# Side-Chain Changes on a Two-Helix Minibinder Against a DUF86 Domain-Containing Protein

The target is a DUF86 domain-containing protein from Epsilonproteobacteria, and the binder is a 63-residue minibinder.

Target sequence: MECIMNNTLFEMIRLYKEIEKSACIDFEDLRKKNLDEKFFEDYNNIRIVNSFLFNFSKLQDKIGSKLFKKFLYELQEIDSFEVSMIEILNILEKLNILQIDEWQRLREIRNILAHEYTYDLNERIENIQIAMEGFTFLQKILNRIEKKANETLKR

Starting binder sequence: QFLTPSEAQALEQELYREMLEEHEREREERRAAGASPSDLLELDYKLWDALGDMFDAVEELAQ

Predicted starting complex, target first:
């Protein structure tokens, strides 16, 4: 029973690291470029941005909606998936997985990215840069969860 | 099983956009009607759970 549940957690971590890896490819491509007016004239650059923003948002949503609860359940920090997100975040902060302010900022970044109607080029550039910074926080959170799971649950 | 990985990602993108647009409309309506910051946050977490479920459901079609 416990081995089956642990496999499910580690499979989830593995799958989410594949999404992280896909976003990271786009992240590294974006880091090498000047984000200016000429950048947006090339459709391939637009495709890279859209791919990055989508994978970043997907990763954030899956970590928050699924991974946090599964992780804490396997660590026996919660005994129900009906626990509020506020309580989940408090426990994760106590475990040094994240700081709540950092996670709230990630949520704000995702909300900014949901606006399709950003007409100001400078604002669009700033939003992409903010999302790139947010991605590094997501990477750290995922890595901390993987490390804690390995140290606590794997033999 | 009936979706390629590319088709699944395209469907996820479409549903994601639609769900966020609907959420933003409801959120603004409630905010304008005087909903508290706590009420709006609860609405946000409900969207979050729904997005996770949507991603899982679409990806199941692609396995």

Nothing here was measured in a laboratory: the structures are computed models, and each effect was called from a structure prediction model's own interface score.

## Helix 1 and helix 2 along the target's Phe54–Lys66 stretch

The first design combined Y16K, D56P and E59P. In the starting binder, Tyr16 on helix 1 lay against target Phe54 and Ser57 and hydrogen-bonded to Ser57. On helix 2, Asp56 formed salt bridges with target Lys62 and Lys66, and Glu59 with Lys58 and Lys62. The triple mutant scored far below the starting binder, which remained the running best. The model no longer settled on a reliable placement, so no new contacts can be read. One likely factor is that proline tends to disrupt a helix, and two were placed in helix 2.

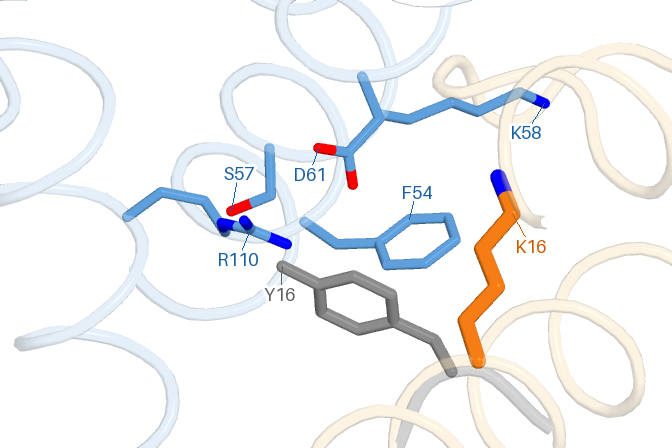
Y16K is laid onto the earlier design's pose, with the old side chain gray, the new one orange and target residues Phe54, Ser57, Lys58, Asp61 and Arg110 blue. Each close-up shows one of several predicted models, with close polar atoms joined by dashes; the text goes by what most predictions agree on, which may be fewer bonds.

The next design paired E12L with L51E. Glu12 on helix 1 had formed a salt bridge with target Lys58, while Leu51 on helix 2 rested against target Asp61. By the model, this pair was much less likely to bind than the running best, which was kept. Neither new residue had a dependable position. Glutamate at 51 would probably bring a second negative charge towards Asp61, though the two mutations were not separated.

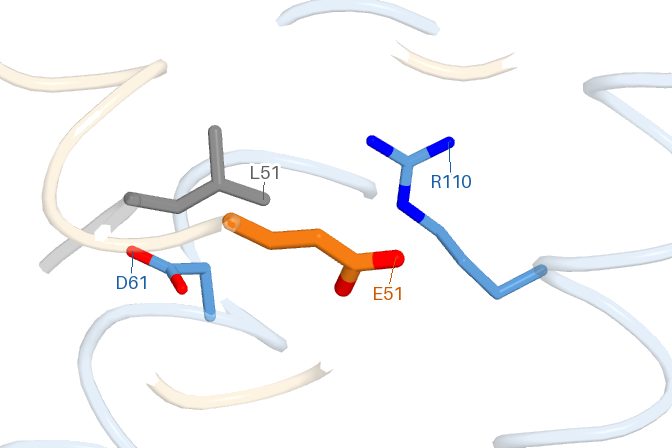
This close-up shows L51E with target residues Asp61 and Arg110.

Q13W and E24Q, both on helix 1, came next. Gln13 had lain against target Phe54, and Glu24 had only light contact with target Asn111, Ala114 and His115. Predicted affinity decreased greatly, and the running best did not change. Again the complex was not placed reliably. Tryptophan is much larger than glutamine and may not have fitted beside Phe54, but E24Q could also have contributed.

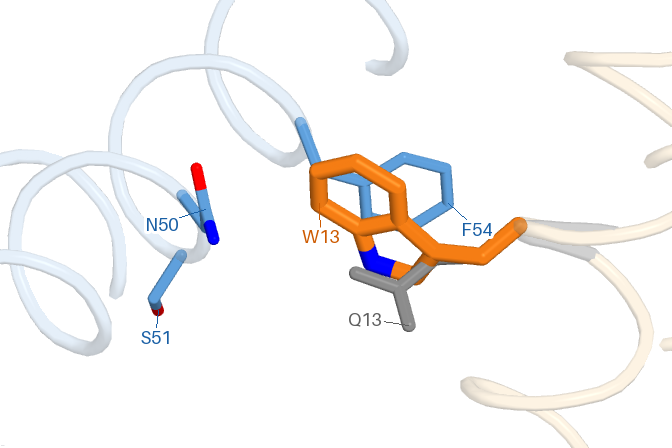
Q13W is laid onto the earlier design's pose near target residues Asn50, Ser51 and Phe54.

## The middle of helix 2, facing Met85 and Arg107

Three helix 2 mutations followed: L41M, D44E and E59Q. Leu41 had touched target Ile86, Asp44 had formed a salt bridge with target Arg107, and Glu59 had paired with Lys58 and Lys62. The design was inferior to the running best by the score, and was not carried forward. Glu44 reached both Arg107 and Arg110, but Met41 held no lasting contact and Gln59 kept only a faint one with Leu15 and Lys62. On helix 1, Tyr16 lost its hydrogen bond to Ser57 and Arg17 its salt bridge with target Glu116. The uncharged Gln59 could no longer form a salt bridge with the lysines, which may explain part of the drop.

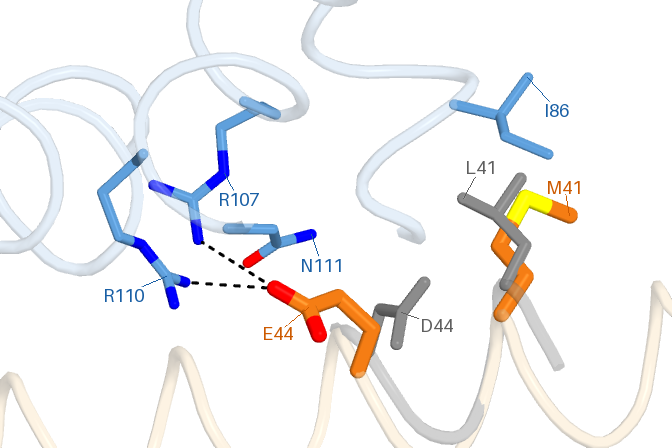
This close-up shows D44E and L41M with target residues Ile86, Arg107, Arg110 and Asn111.

The next design carried Y45D and W48M. Tyr45 had rested against target Met85 and Ile86. Trp48 had covered Met85, Trp103 and Arg107 and hydrogen-bonded to Asp61. This double mutant scored far above the running best and replaced it. Asp45 kept contact with Met85 and gained a salt bridge with Arg107, while Met48 settled against Asp61 and Gly64. Arg17 lost its contact with Glu116, and Arg27 no longer sat near the like-charged Arg107. The new charge pairing at Arg107 is a plausible source of the predicted gain, but the design does not divide the credit between the two mutations.

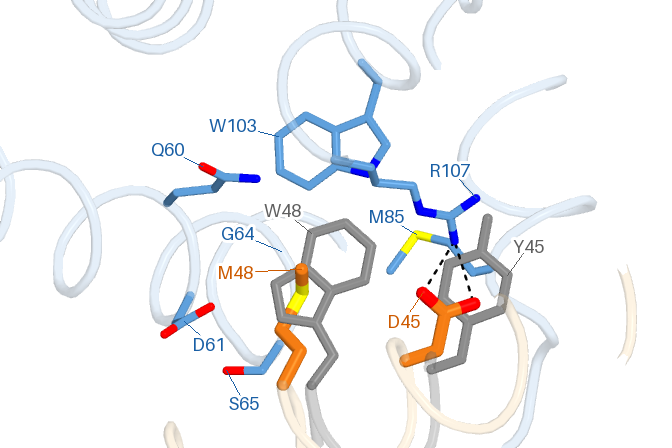
This close-up shows W48M and Y45D with target residues Gln60, Asp61, Gly64, Ser65, Met85, Trp103 and Arg107.

## Acidic residues of helix 2 and the target's lysines

On that new background, E12S, D53S and E60F were combined. Glu12 paired with Lys58 and Asp53 with target Lys66, while Glu60, near the end of helix 2, made slight contact with target Cys3. The model rated the design much less likely to bind, and the running best stood. Phe60 gained contact with target Met1 and Ile4, and the backbone of Asp44 hydrogen-bonded to Arg110. Ser12 and Ser53, however, made only marginal contact with Phe54 and Lys66. Losing two salt bridges probably outweighed the added hydrophobic contact.

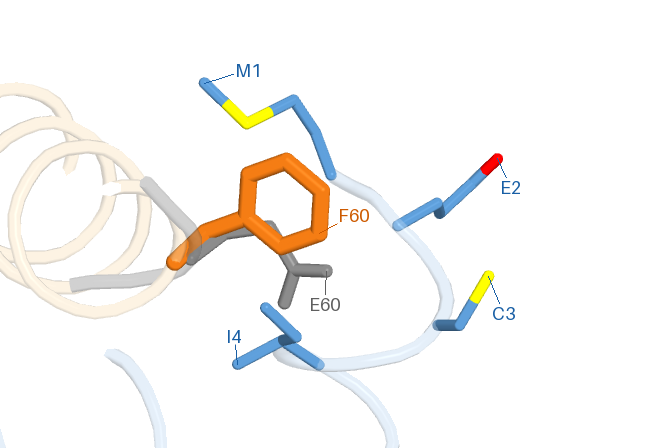
This close-up shows E60F with target residues Met1, Glu2, Cys3 and Ile4.

D49Q and D53A were then made together. Asp49 had been only lightly in touch with target Ser65 and Lys69, whereas Asp53 held its salt bridge with Lys66. Predicted affinity fell sharply, so the running best was retained. Gln49 rested more fully against Ser65, but Ala53 had no lasting contact, and Phe55 came away from Lys62. The missing charge at 53 is the likelier loss, although D49Q was not tested apart from it.

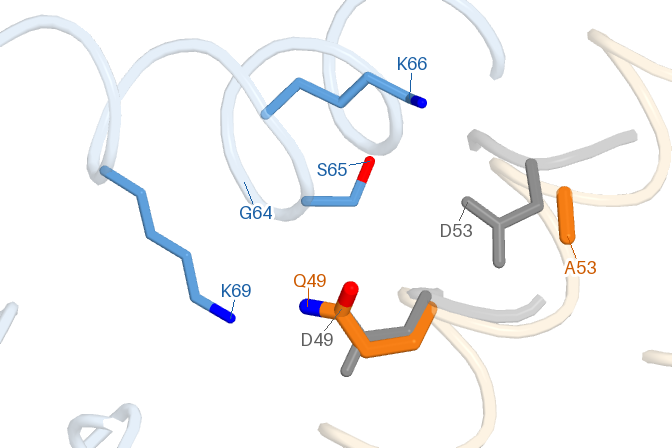
This close-up shows D49Q and D53A with target residues Gly64, Ser65, Lys66 and Lys69.

## Position 48 and the end of helix 2

Q13K was next paired with M48E. Gln13 lay against Phe54, and Met48 against Asp61 and Gly64. The result scored below the running best, which was left as it was. Lys13 still covered Phe54. Glu48 formed a salt bridge with Arg107 and kept contact with Gly64, but it also sat close to the like-charged Asp61. Asp49 gained a salt bridge with Lys69. Repulsion from Asp61 may have offset these new attractions.

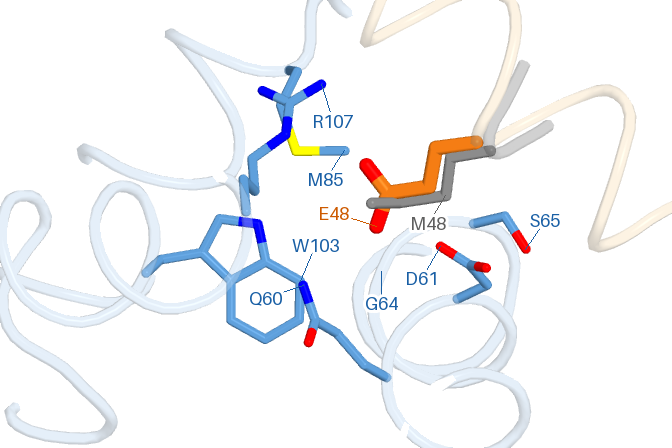
This close-up shows M48E with target residues Gln60, Asp61, Gly64, Ser65, Met85, Trp103 and Arg107.

D53L and E60M came together in the following design, replacing the residue paired with Lys66 and the one lightly touching Cys3. It was inferior by the score and was set aside. Neither new side chain kept a lasting target contact, and the whole binder moved. Glu12 now met Phe54, Met48 met Arg110 and Phe55 met Asp61, while Asp45 left Met85 and Met48 left Asp61 and Gly64. Leucine cannot replace aspartate's charge pairing with Lys66, which may have helped loosen the original arrangement.

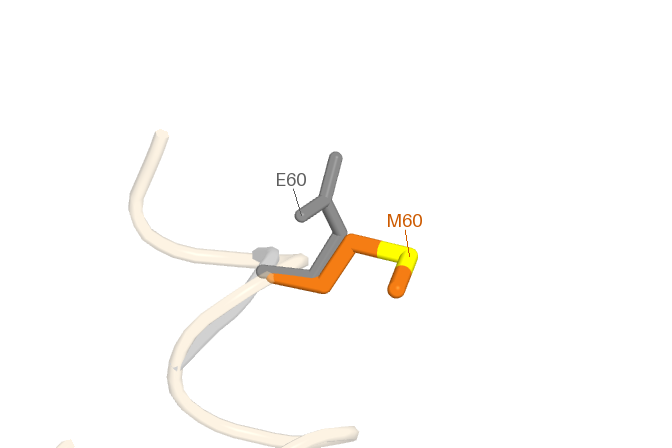
This close-up shows E60M with the old binder laid onto the new pose, where no target residue is close enough to be drawn.

## The far end of helix 1, near Ala114 and His115

E24D and R27K were two conservative mutations on helix 1. Glu24 now rested against Ala114 and hydrogen-bonded to His115, and Arg27 only brushed Asn111. Predicted affinity was essentially unchanged, and the running best was not replaced. Asp24 kept the hydrogen bond and lay against His115, Lys27 still brushed Asn111, and Asp49 gained a salt bridge with Lys69. Preserving the charge at both positions probably explains the small effect.

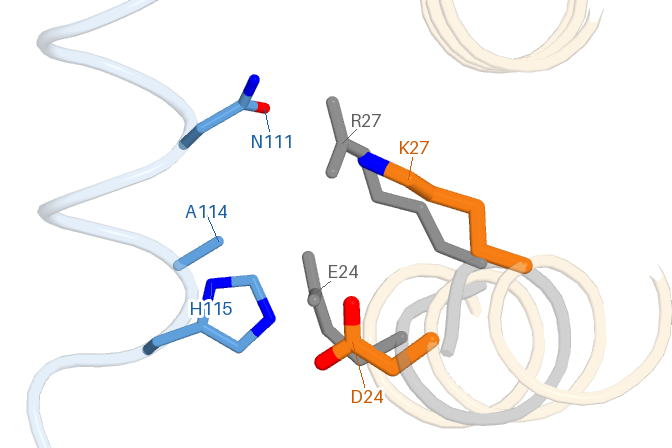
This close-up shows E24D and R27K with target residues Asn111, Ala114 and His115.

## Return to the lysine-facing and central positions

D53M and D56Q altered neighbouring acids on helix 2. Asp53 paired with Lys66, while Asp56 paired with Lys62 and Lys66 and touched target Met5. The model scored this design far lower, leaving the running best in place. Met53 had no lasting contact, and Gln56 made only a hydrogen bond to Lys66. The binder again changed position: Glu12 met Phe54, His23 met Ala114 and Arg27 met His115, but Asp45 lost Met85 and Met48 lost Asp61 and Gly64. Removing two negative charges near the lysines is a reasonable explanation.

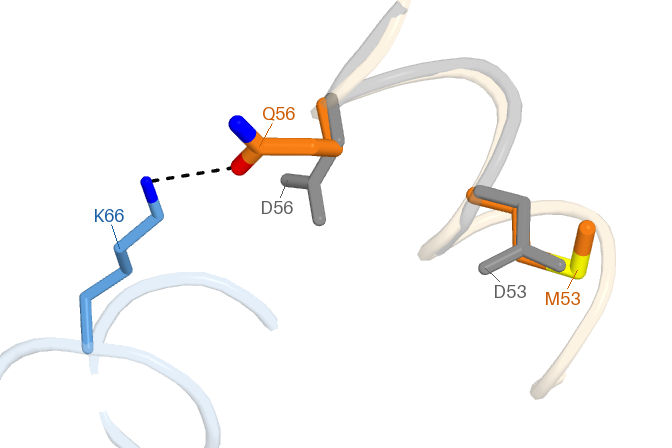
This close-up shows D56Q and D53M near target residue Lys66, with the old binder laid onto the new pose.

M48T and E60D followed, changing the methionine against Asp61 and Gly64 and the glutamate near Cys3. The pair was less likely to bind than the running best, by the model, and was not adopted. Thr48 hydrogen-bonded to Asp61, Arg107 and Arg110 and touched Asp61, Gly64 and Ser65, while Asp60 lost its slight contact. The added polar contacts did not bring a better score, perhaps because threonine is shorter and less hydrophobic than methionine.

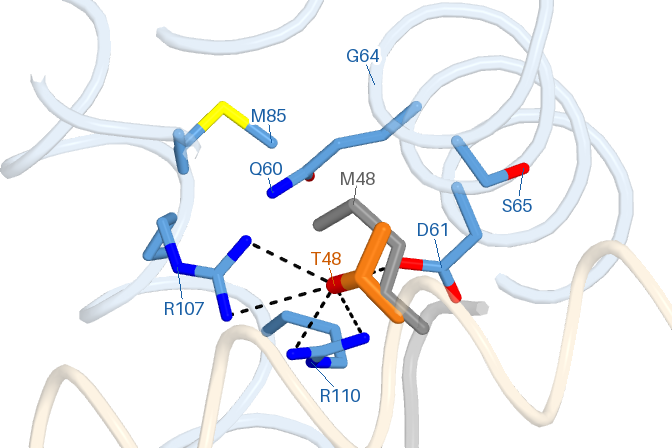
This close-up shows M48T with target residues Gln60, Asp61, Gly64, Ser65, Met85, Arg107 and Arg110.

The next design joined E24D, L41M and E60D. Glu24 met Ala114 and His115, Leu41 lay against Arg107, and Glu60 lightly touched Cys3. The score barely moved, and the running best was kept. Asp24 retained its hydrogen bond to His115, Met41 still covered Arg107, and Asp60 made no lasting contact. Met48 also reached Met85. The similar character of old and new residues fits the neutral prediction.

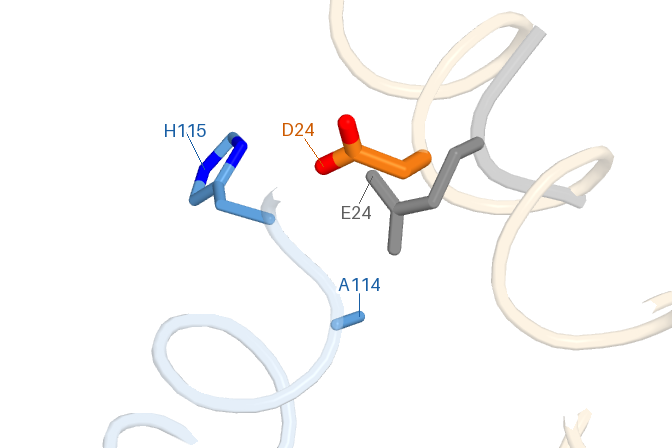
This close-up shows E24D with target residues Ala114 and His115.

E12Q, R17P and L47S were then combined. Glu12 held its salt bridge with Lys58, Arg17 had no lasting target contact, and Leu47 on helix 2 only skimmed Arg110. Predicted affinity increased plainly, and this design became the running best. Gln12 hydrogen-bonded to Lys58 and lay against Phe54. Ser47 hydrogen-bonded to Arg110 through both side chain and backbone. Gln9 also met Phe54, Leu20 met Arg110, and Tyr16 exchanged its hydrogen bond to Ser57 for one to the backbone of Phe54; Phe55 moved off Phe54. The new polar contacts at 12 and 47 may have helped, but the contacts do not explain what R17P contributed.

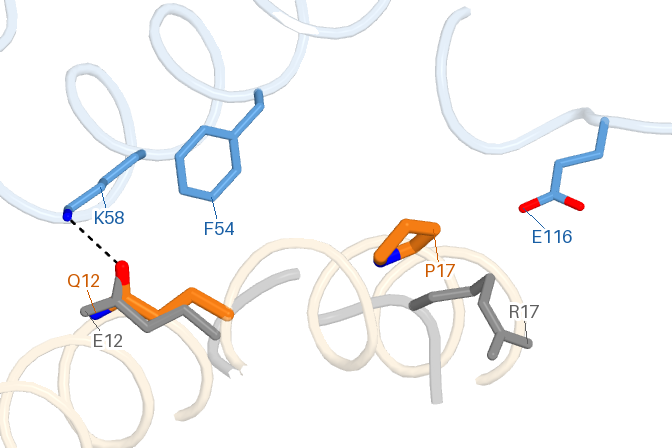
This close-up shows E12Q and R17P with target residues Phe54, Lys58 and Glu116.

Y16L, L41E and D45P were made on this improved background. Tyr16 contacted Phe54 and Ser57, Leu41 lay against Arg107, and Asp45 touched Met85 and paired with Arg107. The triple mutant was far inferior by the score, so the running best remained. No dependable placement emerged. D45P removed the charge that paired with Arg107, a likely but unisolated contributor.

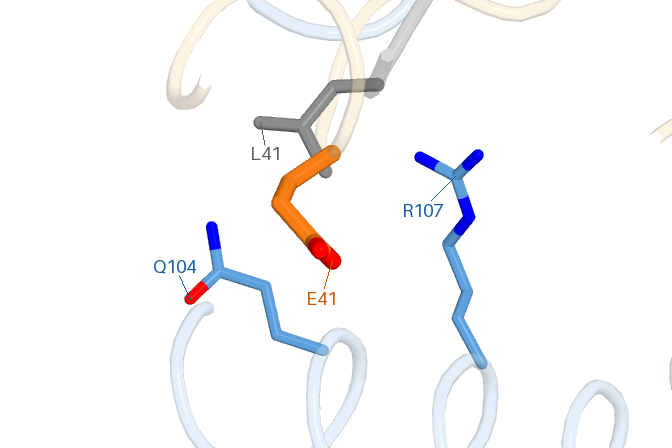
This close-up shows L41E with target residues Gln104 and Arg107.

Finally, R27S, L51F and D53P were tested together. Arg27 lay against Asn111, Leu51 against Asp61, and Asp53 paired with Lys66. This design scored far below the running best and was not kept. Phe51 touched Asp61 and Arg110, but Ser27 had no lasting contact and Pro53 had little with Ser65 or Lys66. Leu20 gained contact with target Leu113 and Asp44 a salt bridge with Arg107, yet Asp45 lost its own, Leu41 left Arg107, and Tyr16 lost its hydrogen bond to the Phe54 backbone. Loss of the Lys66 salt bridge probably mattered.

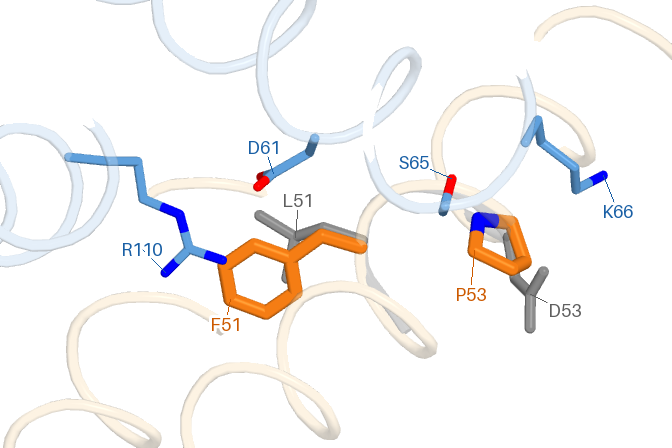
This close-up shows L51F and D53P with target residues Asp61, Ser65, Lys66 and Arg110.

The overall best was therefore the design carrying Y45D, W48M, E12Q, R17P and L47S, which scored far above the starting binder.

Final binder sequence: QFLTPSEAQALQQELYPEMLEEHEREREERRAAGASPSDLLELDDKSMDALGDMFDAVEELAQ

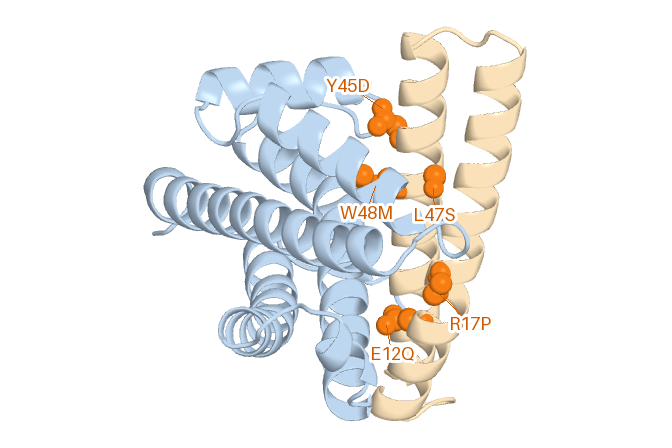
The whole final complex is shown with the target pale blue, the binder pale orange and the side chains that differ from the start as orange spheres.

## What this target wants from a binder

The predictions favor acidic side chains on helix 2 facing the target's lysines. Asp53, beside Lys66, is the clearest case: serine, alanine, leucine, methionine and proline all came in losing designs, though always with other mutations. Asp56 and Glu59 are also best kept acidic, as every design that neutralized either one scored lower.

Near Arg107, the predictions favor aspartate at 45. At 48, methionine beside Asp61 and Gly64 is favored over glutamate or threonine, even though both could make polar contacts. Leucine at 51 is the safer choice against Asp61, and serine at 47 is worth keeping for its modelled hydrogen bonds to Arg110.

On helix 1, Tyr16 and Gln13 should stay against Phe54, since no replacement tried at either position came in a better design. Glutamine at 12 suits Phe54 and Lys58 together in the best design, whereas leucine and serine appeared only in losing ones. Position 24 accepts glutamate or aspartate near His115.

The main things to avoid are losing negative charge near Lys58, Lys62 and Lys66 without a replacement contact, adding it beside Asp61, and placing proline at 45, 53, 56 or 59. These cautions remain provisional, because every design changed more than one residue.